The target is the putative Se/S carrier protein-like domain-containing protein from Carboxydocella.

Target sequence: MIRELIKLKNFCCLVFSSAQQALAAEHIVDTRALPALIIPTPRIITASCGLSLKCRLEDEATVTAVLRAEGIEPEACYICTEGQLPVLKWKGT

Starting nanobody binder, numbered sequentially along the chain: QVQLQESGGGLVQPGGSLRLSCAASGSDLDIPKMGWYRQAPGKQREPVAISYTMGVTQYAEPVKGRFTISRDNAQNKVYLQMNSLKPEDTAVYYCWLKRFGVPDDSWGQGTQVTVSS

Co-folded model of the target and the binder:
Amino acid sequence: MIRELIKLKNFCCLVFSSAQQALAAEHIVDTRALPALIIPTPRIITASCGLSLKCRLEDEATVTAVLRAEGIEPEACYICTEGQLPVLKWKGT
Amino acid sequence: QVQLQESGGGLVQPGGSLRLSCAASGSDLDIPKMGWYRQAPGKQREPVAISYTMGVTQYAEPVKGRFTISRDNAQNKVYLQMNSLKPEDTAVYYCWLKRFGVPDDSWGQGTQVTVSS
């Protein structure tokens, strides 16, 4: 799982409003065994902090739903595709 | 099961350096985070440095700027470069990791670091 996520070239990137929020989200990922990794926010993405979560396209809805149930609203979600600019998928409230 | 083997501890003078190493072995290891904790005499075990995958790291405040964690994901190894050591860094240092989907943390047996004149 983790080795495959590390190598994943097409993924969703959940960005957060602070490093504290991103690390709290990582803790939930850890305790709930969600298929996501904490990463440095890709430099081309304008975000409030430099930490993000990386997950598969098909897993993003589940990851986001669990984070929201735990009281964490990601700032936005981007689709990152190899060789392309990130595309905004949605923006948080 | 995962087995953790630490090395690199010892006695060093204040201002000196040590490099700790830890190797994780076992079958089908899926390790989202690895790092180092320490326990000084009479104190609780505390985190020192944590390496997530993909280059994200976190450090305890007393060691920022002096300690550097690095990780070899292919070999499941983690290293702690400790520079500018102080007597307050004297402790048993434990390698630690978290496996994906496993609730229990994994710990090494510890390596003693002593900083004294």

All structures and effects on binding described here are computed predictions, not laboratory measurements.

True or false: asparagine in place of the binder's Asp30, with alanine in place of Gly101, would cost it some binding? True, predicted binding drops. Binder Asp30 hydrogen-bonds to the backbone of target Met1 and Ile2, whereas asparagine only rests against Ile2, which may explain the loss. Alanine, like glycine, just grazes target Ala33. Edits carry forward only when a trial improves on the incumbent, here the starting design.

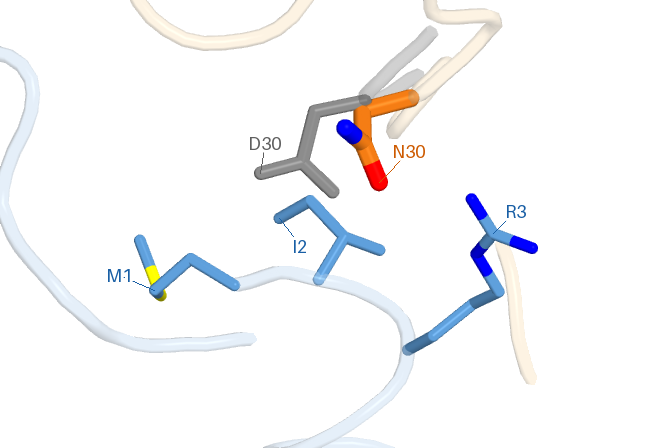
Asparagine (orange) in place of binder Asp30 (gray), with target Met1, Ile2 and Arg3 (blue). Here and below, any dashes link polar atoms that lie close in one sampled model; a bond that most other predictions lack is treated as absent in the text.

Is phenylalanine in place of Met54, with glutamate in place of Gln58, affinity-enhancing, affinity-reducing or neutral? Strongly affinity-reducing, by prediction. The ring adds target Pro40 to methionine's partners, Ile6 and Ile39, and glutamate stays against target Leu23. However, binder Phe100 loses target Ala33 and Leu34, and binder Asp30 loses a hydrogen bond, suggesting a disturbed fit.

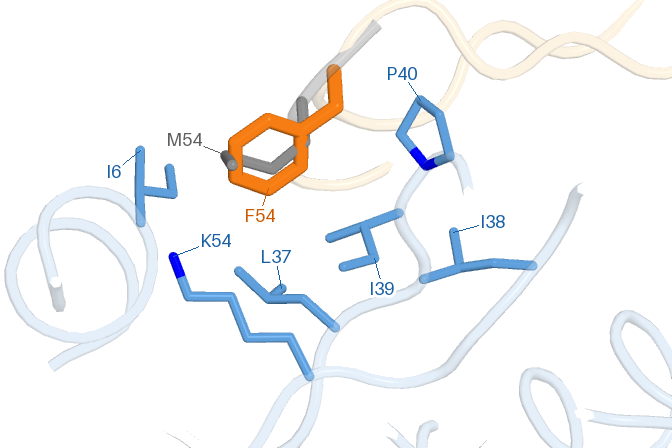
Phenylalanine in place of binder Met54, with target Ile6, Ile39 and Pro40.

Does alanine in place of Thr53, with isoleucine in place of Val56, weaken or strengthen the association? It weakens the modelled association. Threonine rests on target Ile6, which the shorter alanine hardly reaches. Isoleucine meets the same target residues as valine (Ile38, Ile39, Pro40 and Leu51), so its bulk may offer no compensation.

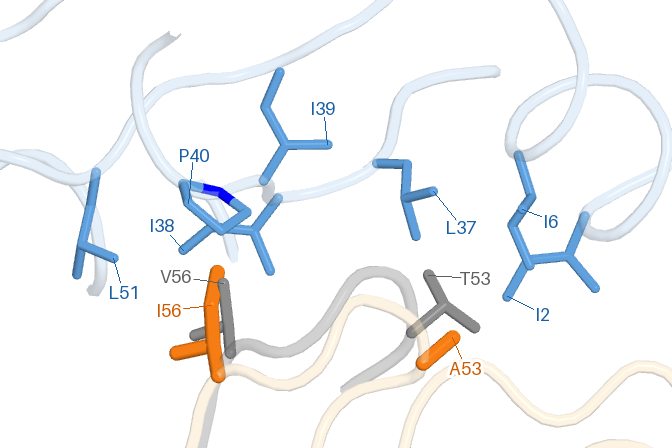
Alanine and isoleucine in place of binder Thr53 and Val56, with target Ile6, Ile38 and Leu51.

Will the target be bound less tightly with glycine in place of Ile31 and arginine in place of Tyr52? Yes, far less tightly in the prediction. Arginine keeps tyrosine's contacts with target Glu26 and Ile38 and adds a salt bridge to Glu26, but binder Lys98 loses its bridge to target Asp30. Glycine, like isoleucine, only brushes target Ile2 and may loosen CDR1.

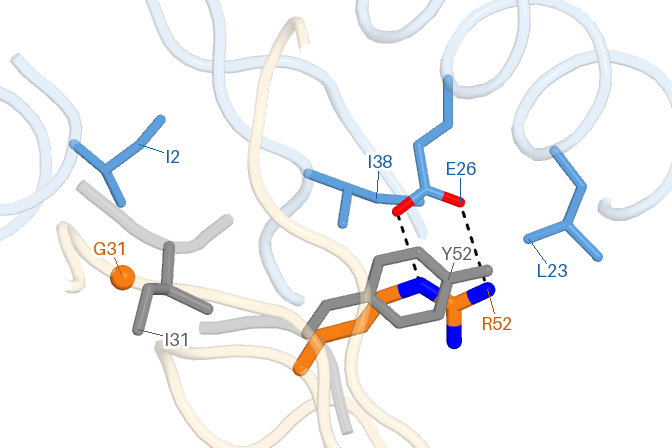
Glycine and arginine in place of binder Ile31 and Tyr52, with target Ile2, Glu26 and Ile38.

Does leucine in place of Pro32, with arginine in place of Met54, strengthen binding? No, predicted binding gets much weaker, and the binder cannot be placed reliably. In the incumbent, proline touches target Ile2, and methionine lies against target Ile6 and Ile39. A charge probably suits that greasy patch poorly, though either edit could be responsible.

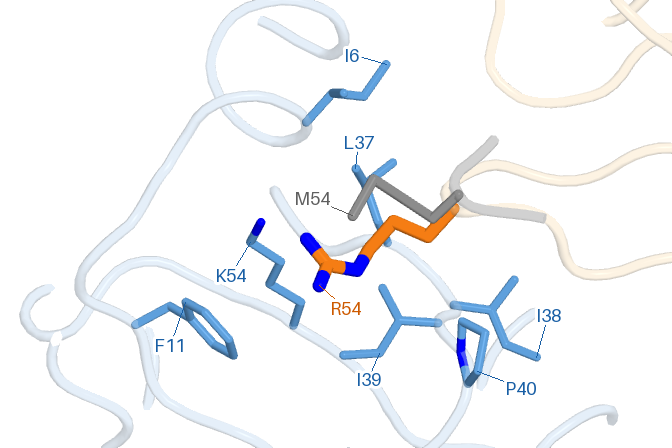
Arginine in place of binder Met54, overlaid on the incumbent's pose, with target Ile6, Leu37 and Ile39.

True or false: asparagine in place of Lys98, with tryptophan in place of Phe100, would cost some binding? True, a loss is predicted. Tryptophan keeps phenylalanine's contacts and adds target Pro35. The short, neutral asparagine gives up lysine's salt bridge to target Asp30, which may outweigh that addition.

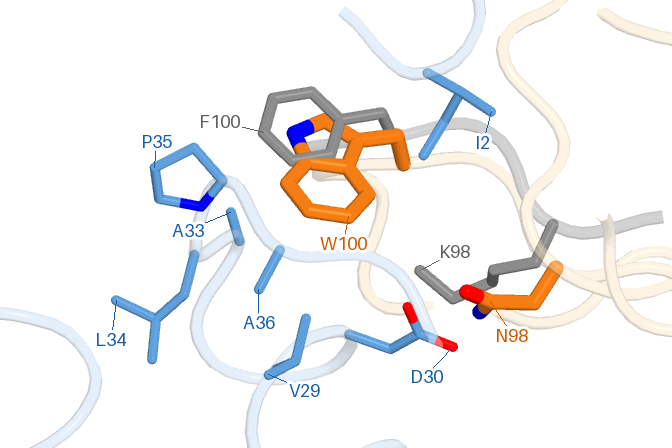
Asparagine and tryptophan in place of binder Lys98 and Phe100, with target Ile2, Asp30 and Pro35.

How would you classify isoleucine in place of Met54 with tyrosine in place of Lys98: affinity-enhancing, affinity-reducing or neutral? Sharply affinity-reducing, as computed, with no dependable arrangement of the complex. Tyrosine lacks lysine's charge for pairing with target Asp30, and branched isoleucine may fit target Ile6 and Ile39 less readily than flexible methionine.

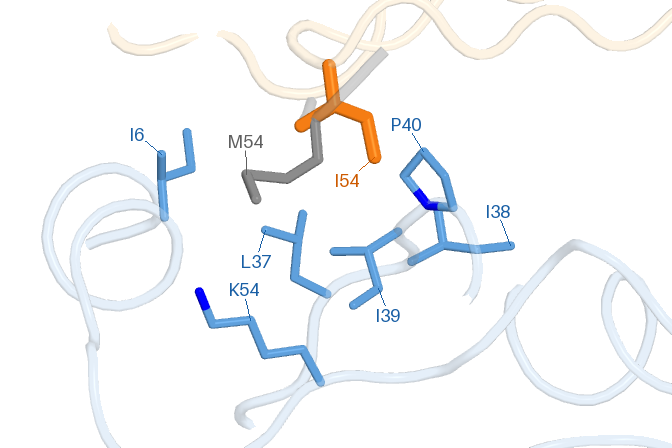
Isoleucine in place of binder Met54, with target Ile6, Leu37 and Ile39.

Does serine in place of Pro32, with isoleucine in place of Tyr52, weaken or strengthen the association? It is predicted to weaken it. Isoleucine still meets target Glu26 and Ile38, though without tyrosine's broad ring. Serine drops proline's contact with target Ile2, which binder Ile31 takes up. Binder Asp30 loses its hydrogen bonds to the target backbone and, with binder Asp28, pairs with target Arg3.

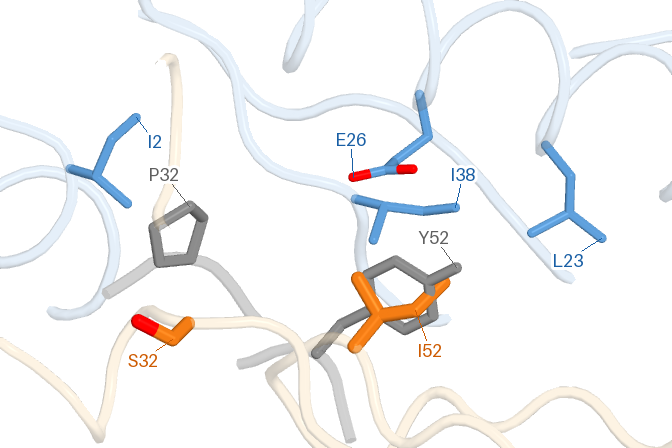
Serine and isoleucine in place of binder Pro32 and Tyr52, with target Ile2, Glu26 and Ile38.

Will the target be held less tightly with serine in place of Pro32 and glycine in place of Asp105? No, more tightly by prediction, and both edits enter the incumbent. Neither new residue holds a steady target contact, but CDR1 shifts its contacts as before: binder Ile31 meets target Ile2, and binder Asp28 and Asp30 form salt bridges with target Arg3. Since both trials share this shift, the previous loss plausibly reflects replacing Tyr52, although Gly105 may also help indirectly.

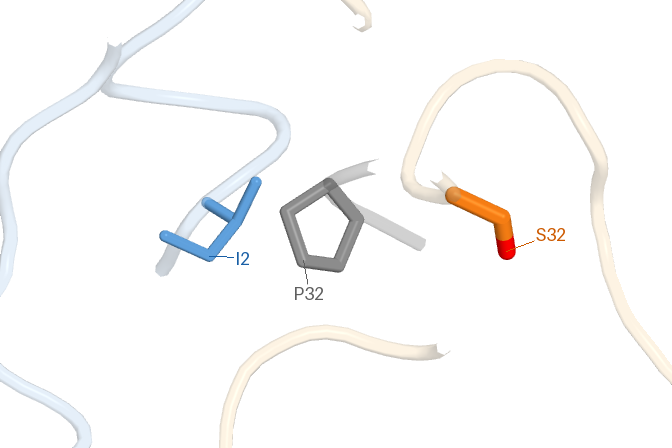
Serine in place of binder Pro32, with target Ile2.

Does histidine in place of Ile31, with phenylalanine in place of Gln58, strengthen binding? No, computed binding falls steeply. Histidine keeps target Ile2 but trades Arg3 for Ile6, while phenylalanine stays on target Leu23. Binder Phe100 also loses target Ala33 and Leu34. A polar ring may sit poorly between the target's isoleucines.

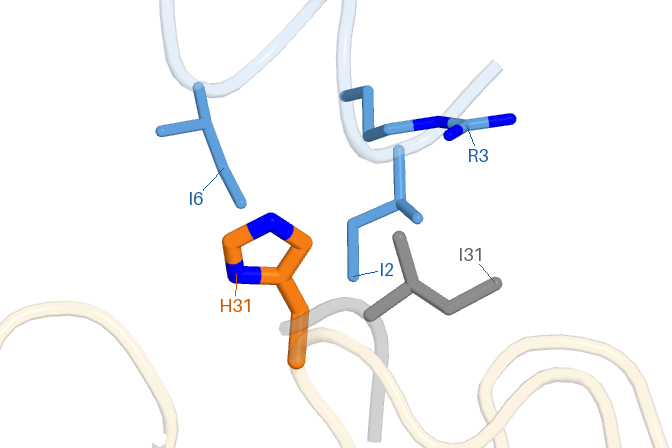
Histidine in place of binder Ile31, with target Ile2, Arg3 and Ile6.

True or false: valine in place of Thr53, with leucine in place of Gly101, would cost some binding? False; predicted binding improves, and both edits are kept. Threonine only skims target Ile6 and Leu37 in the incumbent, whereas valine settles against Ile2 and Ile6. Leucine exchanges glycine's backbone hydrogen bond to target Asp30 for contact with Ala33 and Leu34, and binder Phe100 moves from those two to target Leu5, Pro35 and Leu37. Fuller coverage of nonpolar surface is the likely benefit.

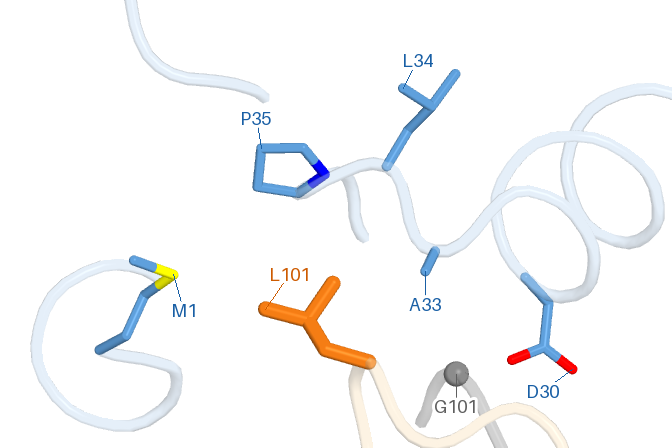
Leucine in place of binder Gly101, with target Asp30, Ala33 and Leu34.

Does glycine in place of Met54, with tyrosine in place of Phe100, count as affinity-enhancing, affinity-reducing or neutral? Affinity-reducing, as modelled. Glycine has no side chain to replace methionine's against target Ile6, Leu37 and Ile39. Tyrosine retains target Ile2 and Leu37 but loses Leu5 and Pro35, so both edits may thin the hydrophobic contact.

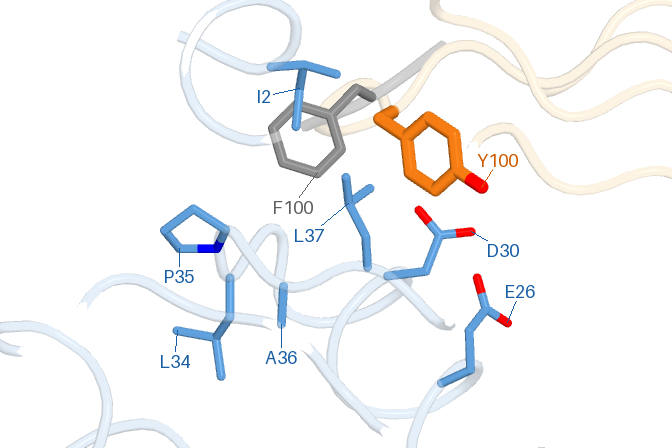
Tyrosine in place of binder Phe100, with target Ile2, Pro35 and Leu37.

Does phenylalanine in place of both Lys33 and Leu101 weaken or strengthen the association? It greatly weakens the predicted association. Binder Phe101 keeps leucine's partners and adds target Ile2 and Asp30. Binder Phe33 leans on target Glu26, but lysine's salt bridges to target Glu26 and Asp30 vanish, probably leaving those acids poorly compensated.

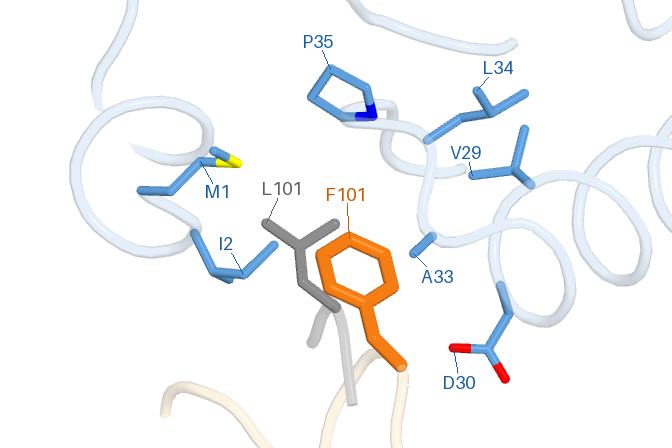
Phenylalanine in place of binder Leu101, with target Ile2, Asp30, Ala33 and Leu34.

Will the target be bound less tightly with isoleucine in place of Val56 and glycine in place of Leu101? Yes, looser binding is expected. Isoleucine again finds no new partner. Glycine restores backbone hydrogen bonding to target Asp30 but surrenders Ala33 and Leu34, while binder Phe100 loses target Leu5 and Pro35. Nonpolar contact seems worth more here than those hydrogen bonds.

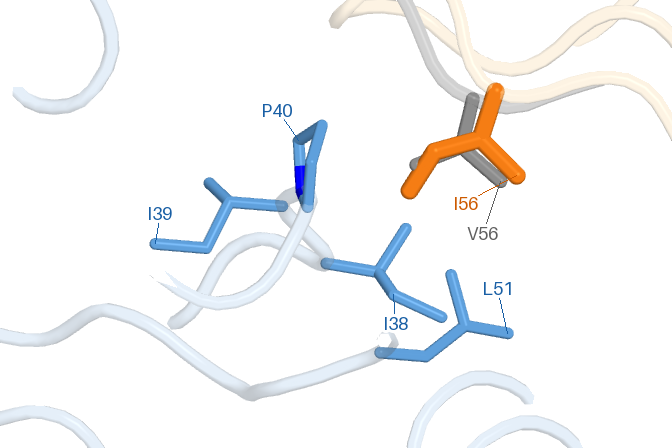
Isoleucine in place of binder Val56, with target Ile38, Ile39, Pro40 and Leu51.

Does isoleucine in place of Leu29, with tyrosine in place of Gln58, strengthen binding? Yes, predicted binding strengthens, and the incumbent takes both edits. The contacts do not explain why: binder position 29 has no steady target contact before or after, and tyrosine only brushes target Leu23, on which glutamine rests.

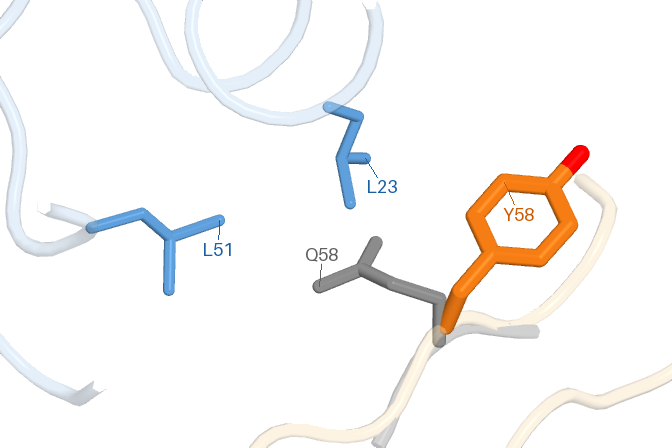
Tyrosine in place of binder Gln58, with target Leu23 and Leu51.

True or false: phenylalanine in place of Met54, with tyrosine in place of Phe100, would cost some binding? True, modelled binding declines. Phenylalanine keeps methionine's partners, but tyrosine again loses target Leu5 and Pro35, and binder Leu101 loses target Leu34. The repeated pattern suggests the hydroxyl is unwelcome, though neither trial isolates it.

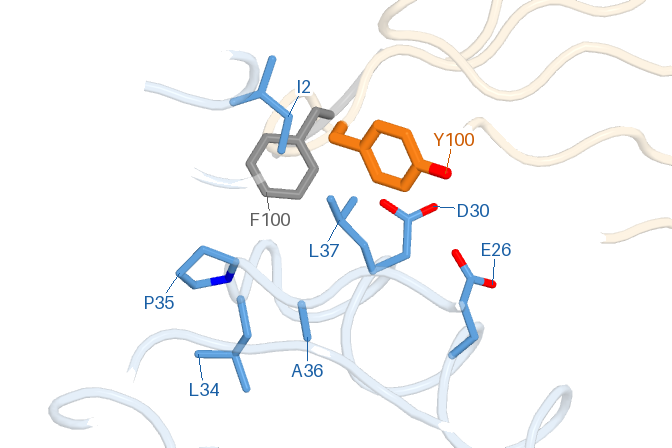
Tyrosine in place of binder Phe100, with target Ile2, Leu34, Pro35 and Leu37.

Is threonine in place of Ile31, with glutamine in place of Tyr52, affinity-enhancing, affinity-reducing or neutral? Affinity-reducing, in the prediction. Threonine still meets target Ile2 and Arg3. Glutamine gains a hydrogen bond to target Glu26 but loses tyrosine's contact with Leu23. Both residues offer less nonpolar surface, which the new bond may not repay.

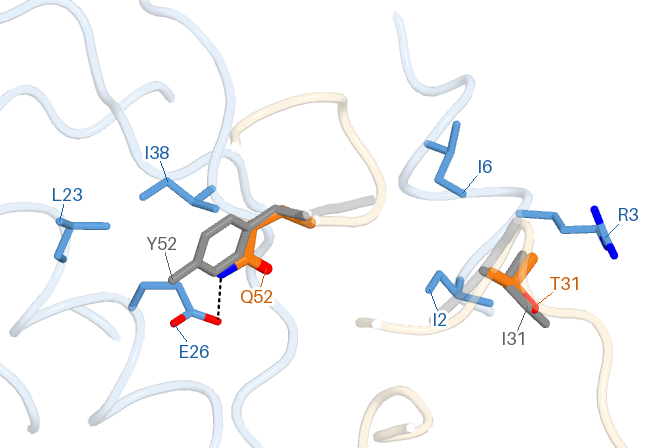
Threonine and glutamine in place of binder Ile31 and Tyr52, with target Ile2, Arg3, Leu23 and Glu26.

Does phenylalanine in place of Tyr52, with lysine in place of Phe100, weaken or strengthen the association? It severely weakens the computed association. Phenylalanine preserves tyrosine's contacts with target Leu23, Glu26 and Ile38. Lysine abandons target Ile2, Leu5, Pro35 and Leu37 and scarcely reaches target Asp30, making it the likelier cause.

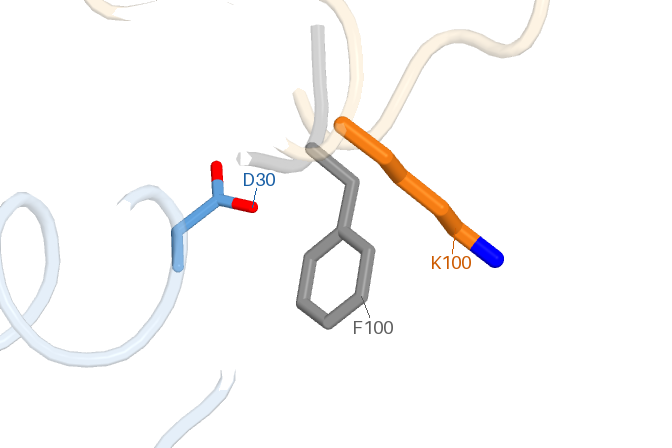
Lysine in place of binder Phe100, with the incumbent overlaid on the new pose and target Asp30 drawn.

The best design carries Ile29, Ser32, Val53, Tyr58, Leu101 and Gly105. It is predicted to bind far better than the starting nanobody, and its interface is modelled with confidence.

Its sequence: QVQLQESGGGLVQPGGSLRLSCAASGSDIDISKMGWYRQAPGKQREPVAISYVMGVTYYAEPVKGRFTISRDNAQNKVYLQMNSLKPEDTAVYYCWLKRFLVPDGSWGQGTQVTVSS

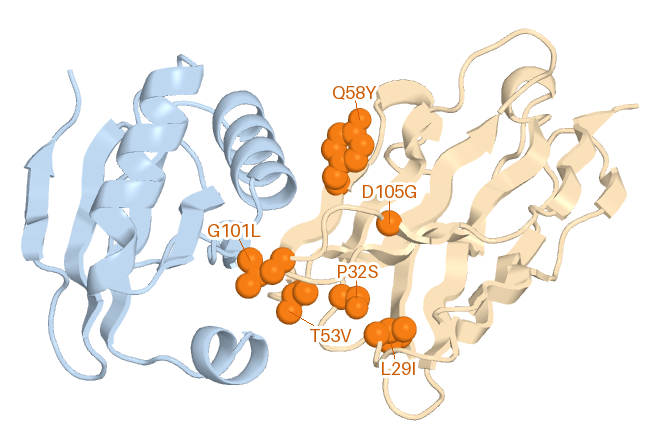
The final complex, with the target pale blue, the binder pale orange and side chains that differ from the start as orange spheres.

Against this target, the predictions favor broad hydrophobic contact supported by matched charges. On the binder, that means phenylalanine at 100 against target Ile2, Leu5, Pro35 and Leu37, and leucine at 101 against target Ala33, Leu34 and Pro35. Binder Ile31, Val53 and flexible Met54 together cover target Ile2, Ile6, Leu37 and Ile39, while compact Val56 suffices around target Pro40. An aromatic ring at binder position 52 spans target Leu23, Glu26 and Ile38. Positive binder Lys33 and Lys98 answer the target's acidic Glu26 and Asp30, and negative binder Asp28 and Asp30 answer target Arg3.

The predictions disfavor removing those lysines, adding charge or polarity at the hydrophobic positions, shrinking binder residues 53, 54 or 101, and enlarging 54 or 56. Because the edits come in pairs, each single-position preference remains an inference.